# Minibinder interface with the UPF0234 protein IMW88_02080

The binder covered a surface of the bacterial UPF0234 protein IMW88_02080 made up of one face of a helix, the loop and helical turn that follow it, and a loop near the C-terminus. The 92-residue minibinder met this mixture of nonpolar and charged side chains with its helices 1 and 3.

Target sequence: MPSFDIVSRADLQLIDNAVNITRKEIANRFDFKDVPVELDLRKKEHLLVITTESEMKLNQIIDVLLSRTMRQGVDVKMYDLSKPVEPTGKLIRKTIPIRNGLSQEEAKKLVKYIKELGLKVQASVMDDMVRVSGKKIDDLQTVIQHCKKAPFDFALQFVNMKS

Starting binder sequence: MSPIQAFYRLQNALMHVYRTVRDPRELRRELRRLMRRFRRLRRRIEREIERLARDNSEESRERRRELYRVQREIDQLFRFAQREIRAQRRAQ

In silico complex, binder last:
């Protein structure tokens, strides 16, 4: 039976590329001369930690990061920007979790949304992803197009298409 | 549609436009359209924050924090669109 999987997991190599380009661009800006900047991509922990001197500088670094991430083709919703800034000595730190799977709540929201489309498909939560199956590949493609437009607060990737 | 849902729909639209529109003039035009929509949404959110500020409940404070976060994300995407418009002009 035709099927595909909906996941929320970015290619960490693409994120690493974006982070490296961000470091280079920031290092070359005159307004960052003598400004401490650290971007620490902890791939195993799915975390990006940014340390700098002020919220103004932090916001400028994040602007570059989001631009470079989009240019890599990665949905910026893969970054969780909701955590508050923390002091660390004379500096500040922003910890940015990188999405690594759908939560149970997110997966259930996605299943409910797919069910409400009224298509002849089955959607089920499978650990940290959602599997969608159906008789017609066209129905699966319709699910994908609707999910791409839906106003979710999490990023989605569509993988493992099987006919 | 809530202001937060509207934000995520606009974010999706920006990603779509940026990835799929190849003509530089059309891309700049679409980015400017999105910037206007982001600005309108930002003002809508500001009014909601002002309304909620009249109530000092924990629910009101939590809602306001969420709305402030979304405003910061709007500003980030607005600046992204601005930078891309400038980059596309230079490429011509």
């Amino acid at each position: 039976m035709p099927s595909f999987d909906i996941v929320s997991r970015a290619d960490l190599q693409l994120i690493d590329n974006a982070v490296n380009i961000t470091r280079k661009e920031i290092a070359n800006r005159f307004d960052f001369k003598d400004v401490p900047v650290e971007l620490d991509l902890r791939k195993k922990e799915h975390l990006l930690v940014i340390t700098t001197e002020s919220e103004m500088k932090l916001n400028q670094i994040i602007d570059v990061l989001l631009s470079r991430t989009m240019r890599q083709g990665v949905d910026v919703k893969m970054y969780d920007l909701s955590k508050p800034v923390e002091p660390t000595g004379k500096l500040i730190r922003k910890t940015i979790p990188i999405r690594n799977g759908l939560s149970q709540e997110e997966a259930k929201k996605l299943v409910k949304y797919i069910k409400e489309l009224g298509l002849k498909v089955q959607a089920s939560v499978m650990d940290d992803m959602v599997r969608v199956s159906g008789k017609k590949i066209d129905d699966l493609q319709t699910v994908i197009q609707h999910c791409k437009k839906a106003p979710f607060d999490f990023a989605l990737q569509f993988v493992n298409m099987k006919s | 549609m809530s202001p937060i849902q509207a934000f995520y729909r606009l974010q999706n639209a920006l990603m779509h436009v940026y990835r799929t529109v190849r003509d530089p003039r059309e891309l700049r035009r679409e980015l400017r359209r999105l910037m206007r929509r982001f600005r309108r949404l930002r003002r809508r959110i500001e009014r909601e924050i002002e309304r909620l500020a009249r109530d000092n409940s924990e629910e009101s404070r939590e809602r306001r924090r969420e709305l402030y976060r979304v405003q910061r994300e709007i500003d980030q995407l607005f600046r992204f669109a601005q930078r891309e418009i400038r980059a596309q002009r230079r490429a011509q």

Every structure, gain, loss and neutral result described here was estimated by computation, and none was measured. Each design was built on, and compared with, the best design up to that point, called the parent.

## Contacts around target K77, M70 and L66

Design 1 combined the binder substitutions Q11L and Q76R and gave a large predicted gain. On helix 1, L11 lay against target K77, and on helix 3, R76 lay against target L66, just as the glutamines had. Binder M15 also picked up a contact with target D75. Leucine may have suited the nonpolar stem of the lysine, and arginine the nearby acidic target D63, but the contacts changed too little to explain the gain or assign it to either substitution. Both were carried forward.

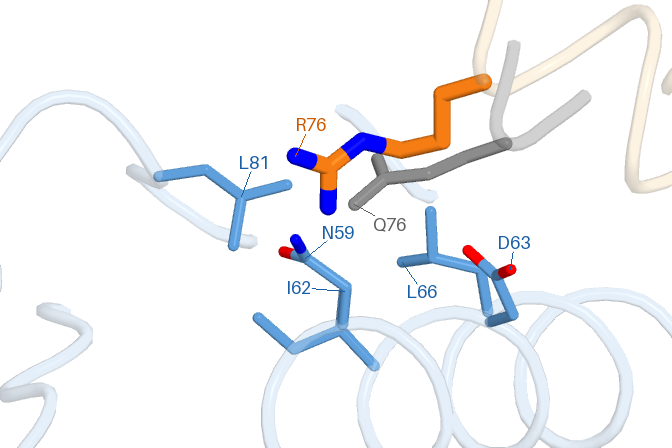
Q76R with target N59, I62, D63 and L66, showing the old side chain in gray, the new one in orange and target residues in blue. The close-ups each come from a single predicted structure, whose polar contacts are dashed; some don't hold up in repeat predictions, and the text doesn't count them.

Design 2, M15Y, was computed to be strongly unfavorable. The parent's M15 had rested against target M70 and D75, whereas the tyrosine variant could not be placed reliably on the target. A rigid ring was probably too bulky for a site that accepted a flexible chain.

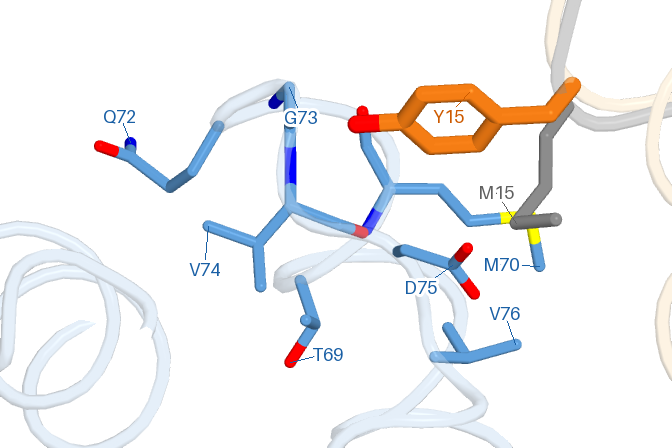
M15Y laid onto the parent's pose, near target M70, G73, V74, D75 and V76.

With R76L in design 3, the modelled interface deteriorated. Arginine had touched target L66, and leucine touched target N59 instead. Position 76 faced a partly polar stretch of the target helix, where a long, positive side chain plausibly fitted better than a shorter hydrocarbon. The parent kept R76.

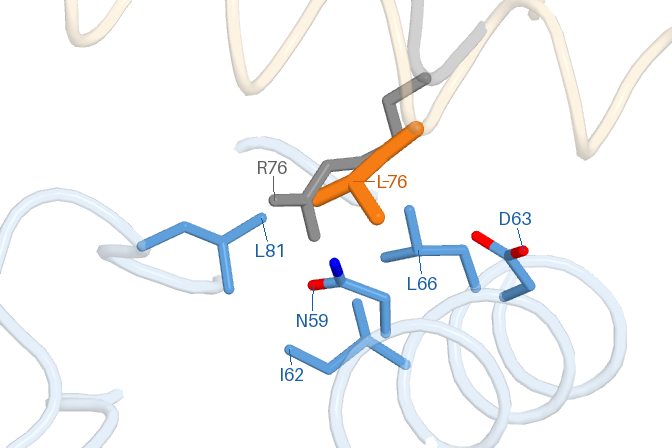
R76L beside target N59, I62, D63 and L66.

Design 4 paired L11P with F80Y, and a large predicted loss followed. Binder L11 had contacted target K77, and binder F80 had covered target S67 and M70, but the variant had no dependable binding arrangement. Proline lacks the backbone NH that a helix needs and may have distorted helix 1, although the added hydroxyl at position 80 could also have contributed.

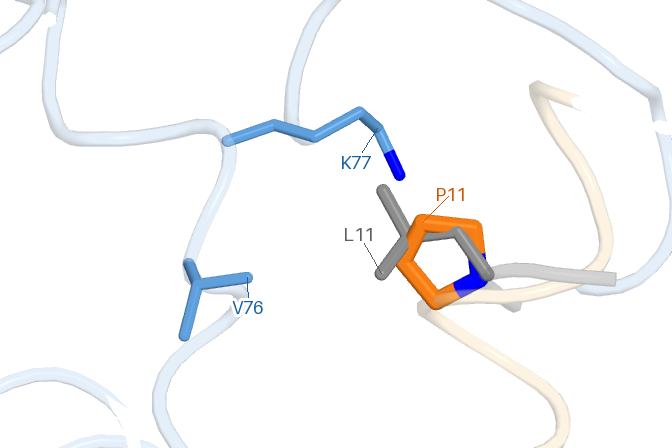
L11P superimposed on the parent's pose, with target V76 and K77.

## Helix 1 and the loop around target P151

In design 5, Y8R made the modelled interface much worse. The tyrosine had nestled among target K77, P151, F152 and D153, and with arginine the binder's position became uncertain. The ring likely offered a broad packing surface that arginine could not reproduce, even with an aspartate nearby to attract its charge.

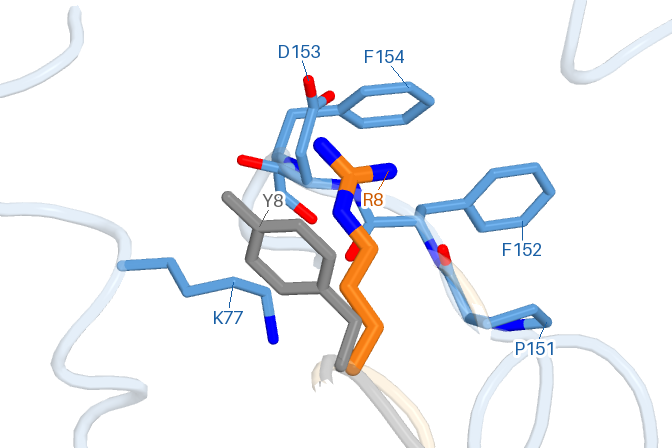
Y8R laid onto the parent's pose, among target K77, P151, F152 and D153.

Design 6 carried Y8I and Q88Y and was also computed to be highly unfavorable. No trustworthy pose emerged. In the parent, Q88 on helix 3 had only grazed target R71, while Y8 had lain along the target's P151 loop. Loss of the ring was the likelier cause given design 5, though the pair did not separate the two effects.

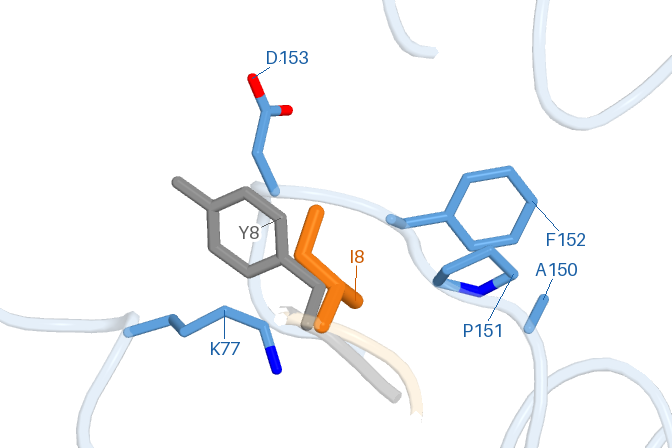
Y8I superimposed on the parent's pose, with target K77, A150, P151, F152 and D153.

Q5V and M15Y together, in design 7, produced a large predicted loss. Binder Q5 had leaned on target P151 and binder M15 on target M70 and D75, and the variant's placement was unreliable. Because M15Y alone had been enough for such a loss, the design revealed little about valine at position 5.

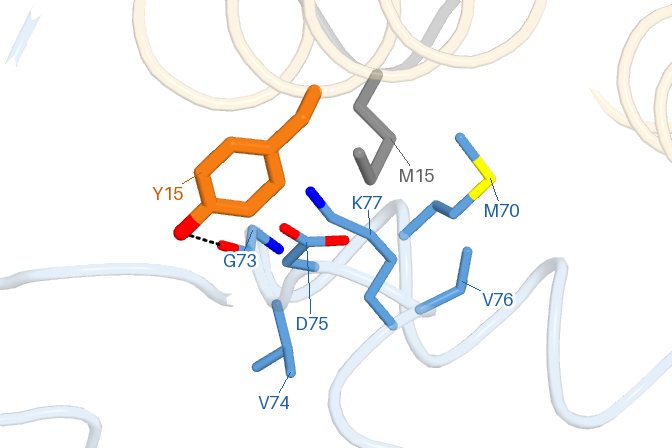
M15Y with target M70, D75, V76 and K77.

Design 8 introduced N12W, and the modelled interface deteriorated sharply. The asparagine had linked two parts of the target through hydrogen bonds to K77 and the backbone of A150. Tryptophan left the complex poorly defined, presumably because it was too large for the space and could not reproduce that link.

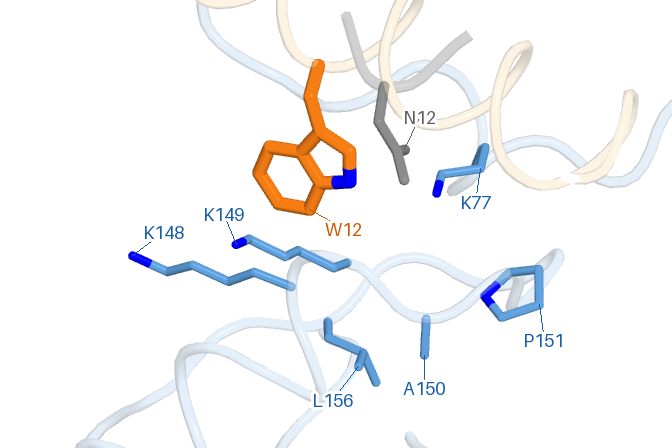
N12W beside target K77, K148, A150 and P151.

## Helix 3 near target D63 and R71, and helix 1 near K77

For design 9, with R79E and R83M, the computed effect was strongly unfavorable. Both binder arginines had formed salt bridges with target D63 in the parent, and the variant found no convincing pose. Placing a negative charge near that aspartate while removing a neighboring positive one probably turned attraction into repulsion, but neither substitution was tested alone.

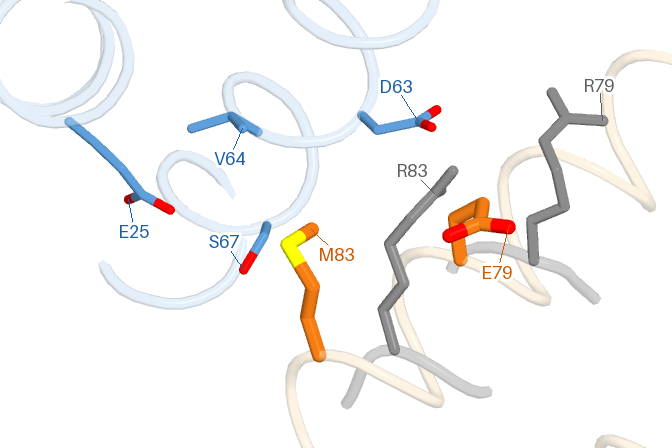
R79E and R83M with target E25, D63, V64 and S67.

Design 10 combined L11A and Q88A and showed a large predicted loss. The parent's L11 had rested on target K77 and its Q88 had only brushed target R71. With both side chains shortened, the binder could not be positioned with confidence. Reduced packing at position 11 seemed the more plausible cause, although a role for position 88 was not excluded.

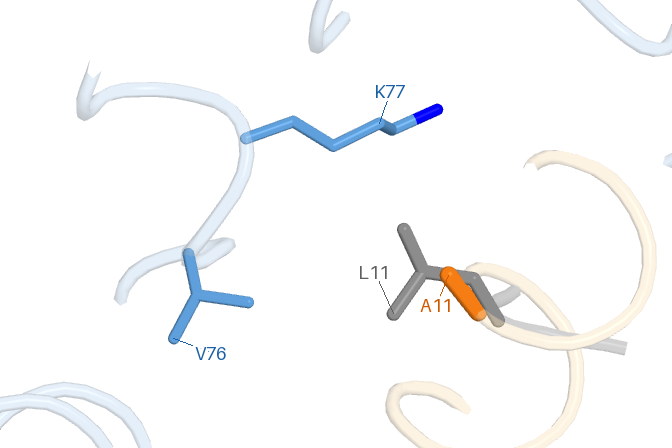
L11A next to target V76 and K77.

## The surface around target M70 and D75

Design 11, with I4V and M15Q, was computed to be favorable. Neither isoleucine nor valine at position 4 made a consistent target contact. Binder Q15 preserved methionine's packing against target M70 and D75 and added hydrogen bonds to target D75 and the backbone of V76. Elsewhere, binder L11 reached target V76, while binder E84 lost a hydrogen bond to target S67. A flexible chain with an amide tip appeared to suit this partly polar site, though I4V may have helped indirectly. This design became the parent, with both substitutions retained.

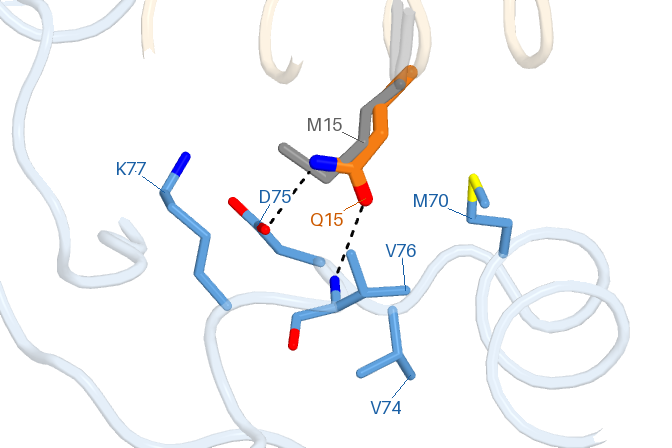
M15Q among target M70, V74, D75, V76 and K77.

R19A in design 12 brought a predicted loss. The arginine had no persistent target partner and the alanine only skimmed target M70, so local contacts did not explain the result. Other positions did change: hydrogen bonds from binder Y18 to target R71 and from binder R76 to target N59 disappeared, and binder R83 approached the like-charged target R29. The binder may have shifted slightly as a whole. R19 was kept.

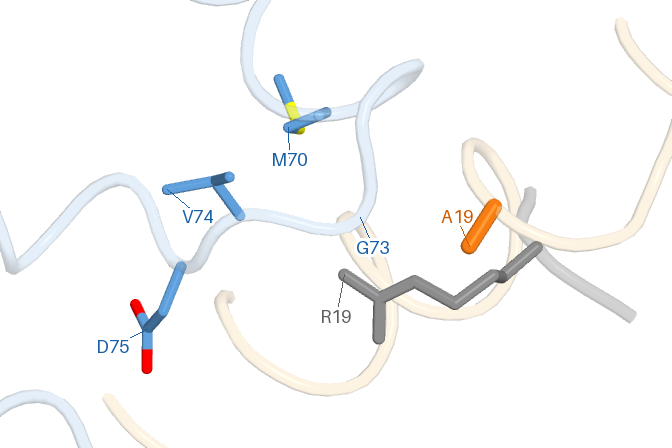
R19A near target M70, G73, V74 and D75.

Design 13 introduced F80I, and the modelled interface improved. Phenylalanine had lain over target S67 and M70, whereas isoleucine sat against target D63, L66 and S67. Target M70 now met binder L14, suggesting that the smaller side chain let the helices settle more closely around it. Binder R83 gained a salt bridge with target E25, although it also came near target R29, and binder Y18 lost its hydrogen bond to target R71. F80I was carried forward in the new parent.

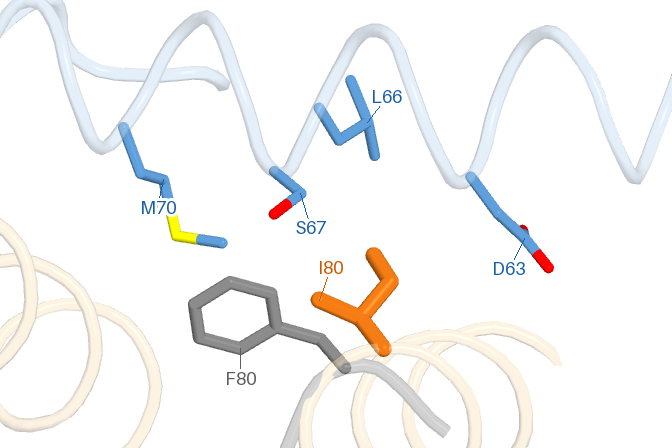
F80I with target D63, L66, S67 and M70.

## Helix 1 opposite target V76 and R71

In design 14, L11D was computed to be very unfavorable. Leucine had packed against target V76 and K77, but the aspartate appeared at another part of the surface, hydrogen-bonded to target Q60 and close to the like-charged target D31. Binder R76 also left target I62, and binder R83 left target R29. The cost of burying a charge at a nonpolar contact probably drove the binder into a different pose.

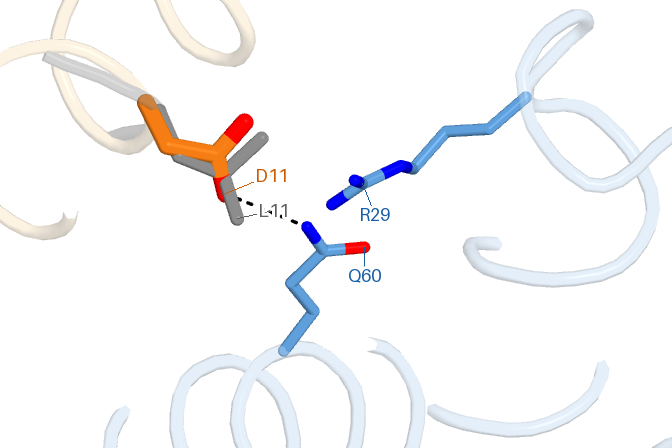
L11D with target R29 and Q60, with the parent binder laid onto the new pose.

Design 15, Y18F, left the modelled interface about as good as before. Both rings lay against target M70 and R71, and the phenylalanine variant also showed a backbone hydrogen bond with target R71. The hydroxyl seemed dispensable, consistent with the parent's Y18 no longer forming a hydrogen bond there. The parent stayed unchanged.

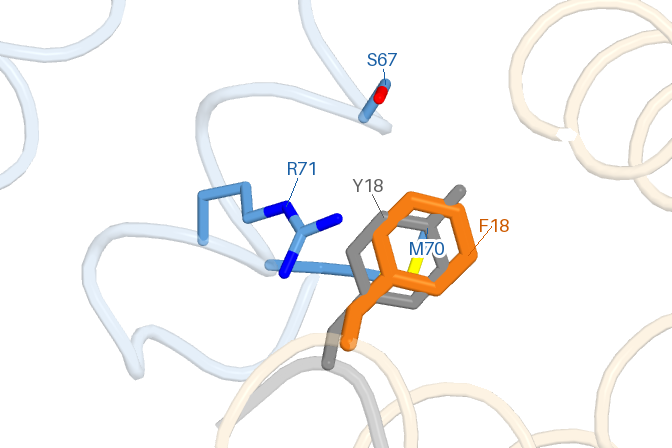
Y18F beside target S67, M70 and R71.

## The whole interface

The best overall was design 13, which carried I4V, Q11L, M15Q, Q76R and F80I. It represented a large predicted gain over the starting binder, and its interface was modelled with confidence.

Final binder sequence: MSPVQAFYRLLNALQHVYRTVRDPRELRRELRRLMRRFRRLRRRIEREIERLARDNSEESRERRRELYRVQREIDRLFRIAQREIRAQRRAQ

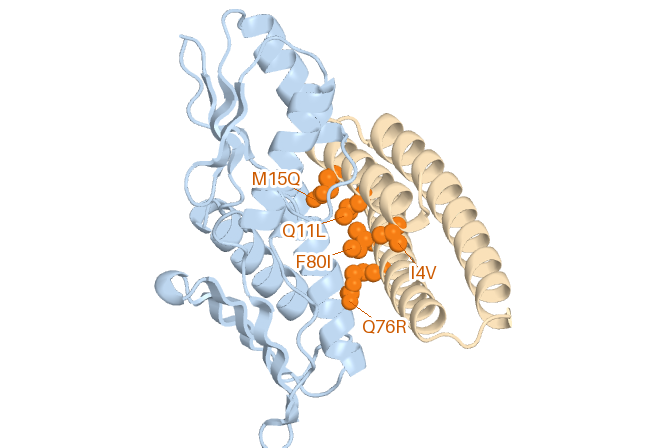
The final complex, with the target in pale blue, the binder in pale orange and side chains that differ from the start as orange spheres.

On binder helix 1, the predictions favored tyrosine at position 8 against the target's P151 loop, leucine at 11 against target V76 and K77, and a small hydrogen-bonding amide at 12 between target K77 and the backbone of K148 and A150. Position 15 did best in the design with glutamine, reaching target D75 and V76. Either tyrosine or phenylalanine served at 18, over target M70 and R71.

On helix 3, they favored a compact nonpolar side chain at position 80 flanked by arginines, with binder R76 and R79 pairing with target D63 and binder R83 with target E25.

The predictions argued against bulky rings at binder positions 12 and 15, removing the ring at 8, a negative charge at 11, leucine at 76 and alanine at 19. Proline or alanine at 11 and loss of the positive charges at 79 and 83 also looked worth avoiding, though that evidence came only from paired substitutions.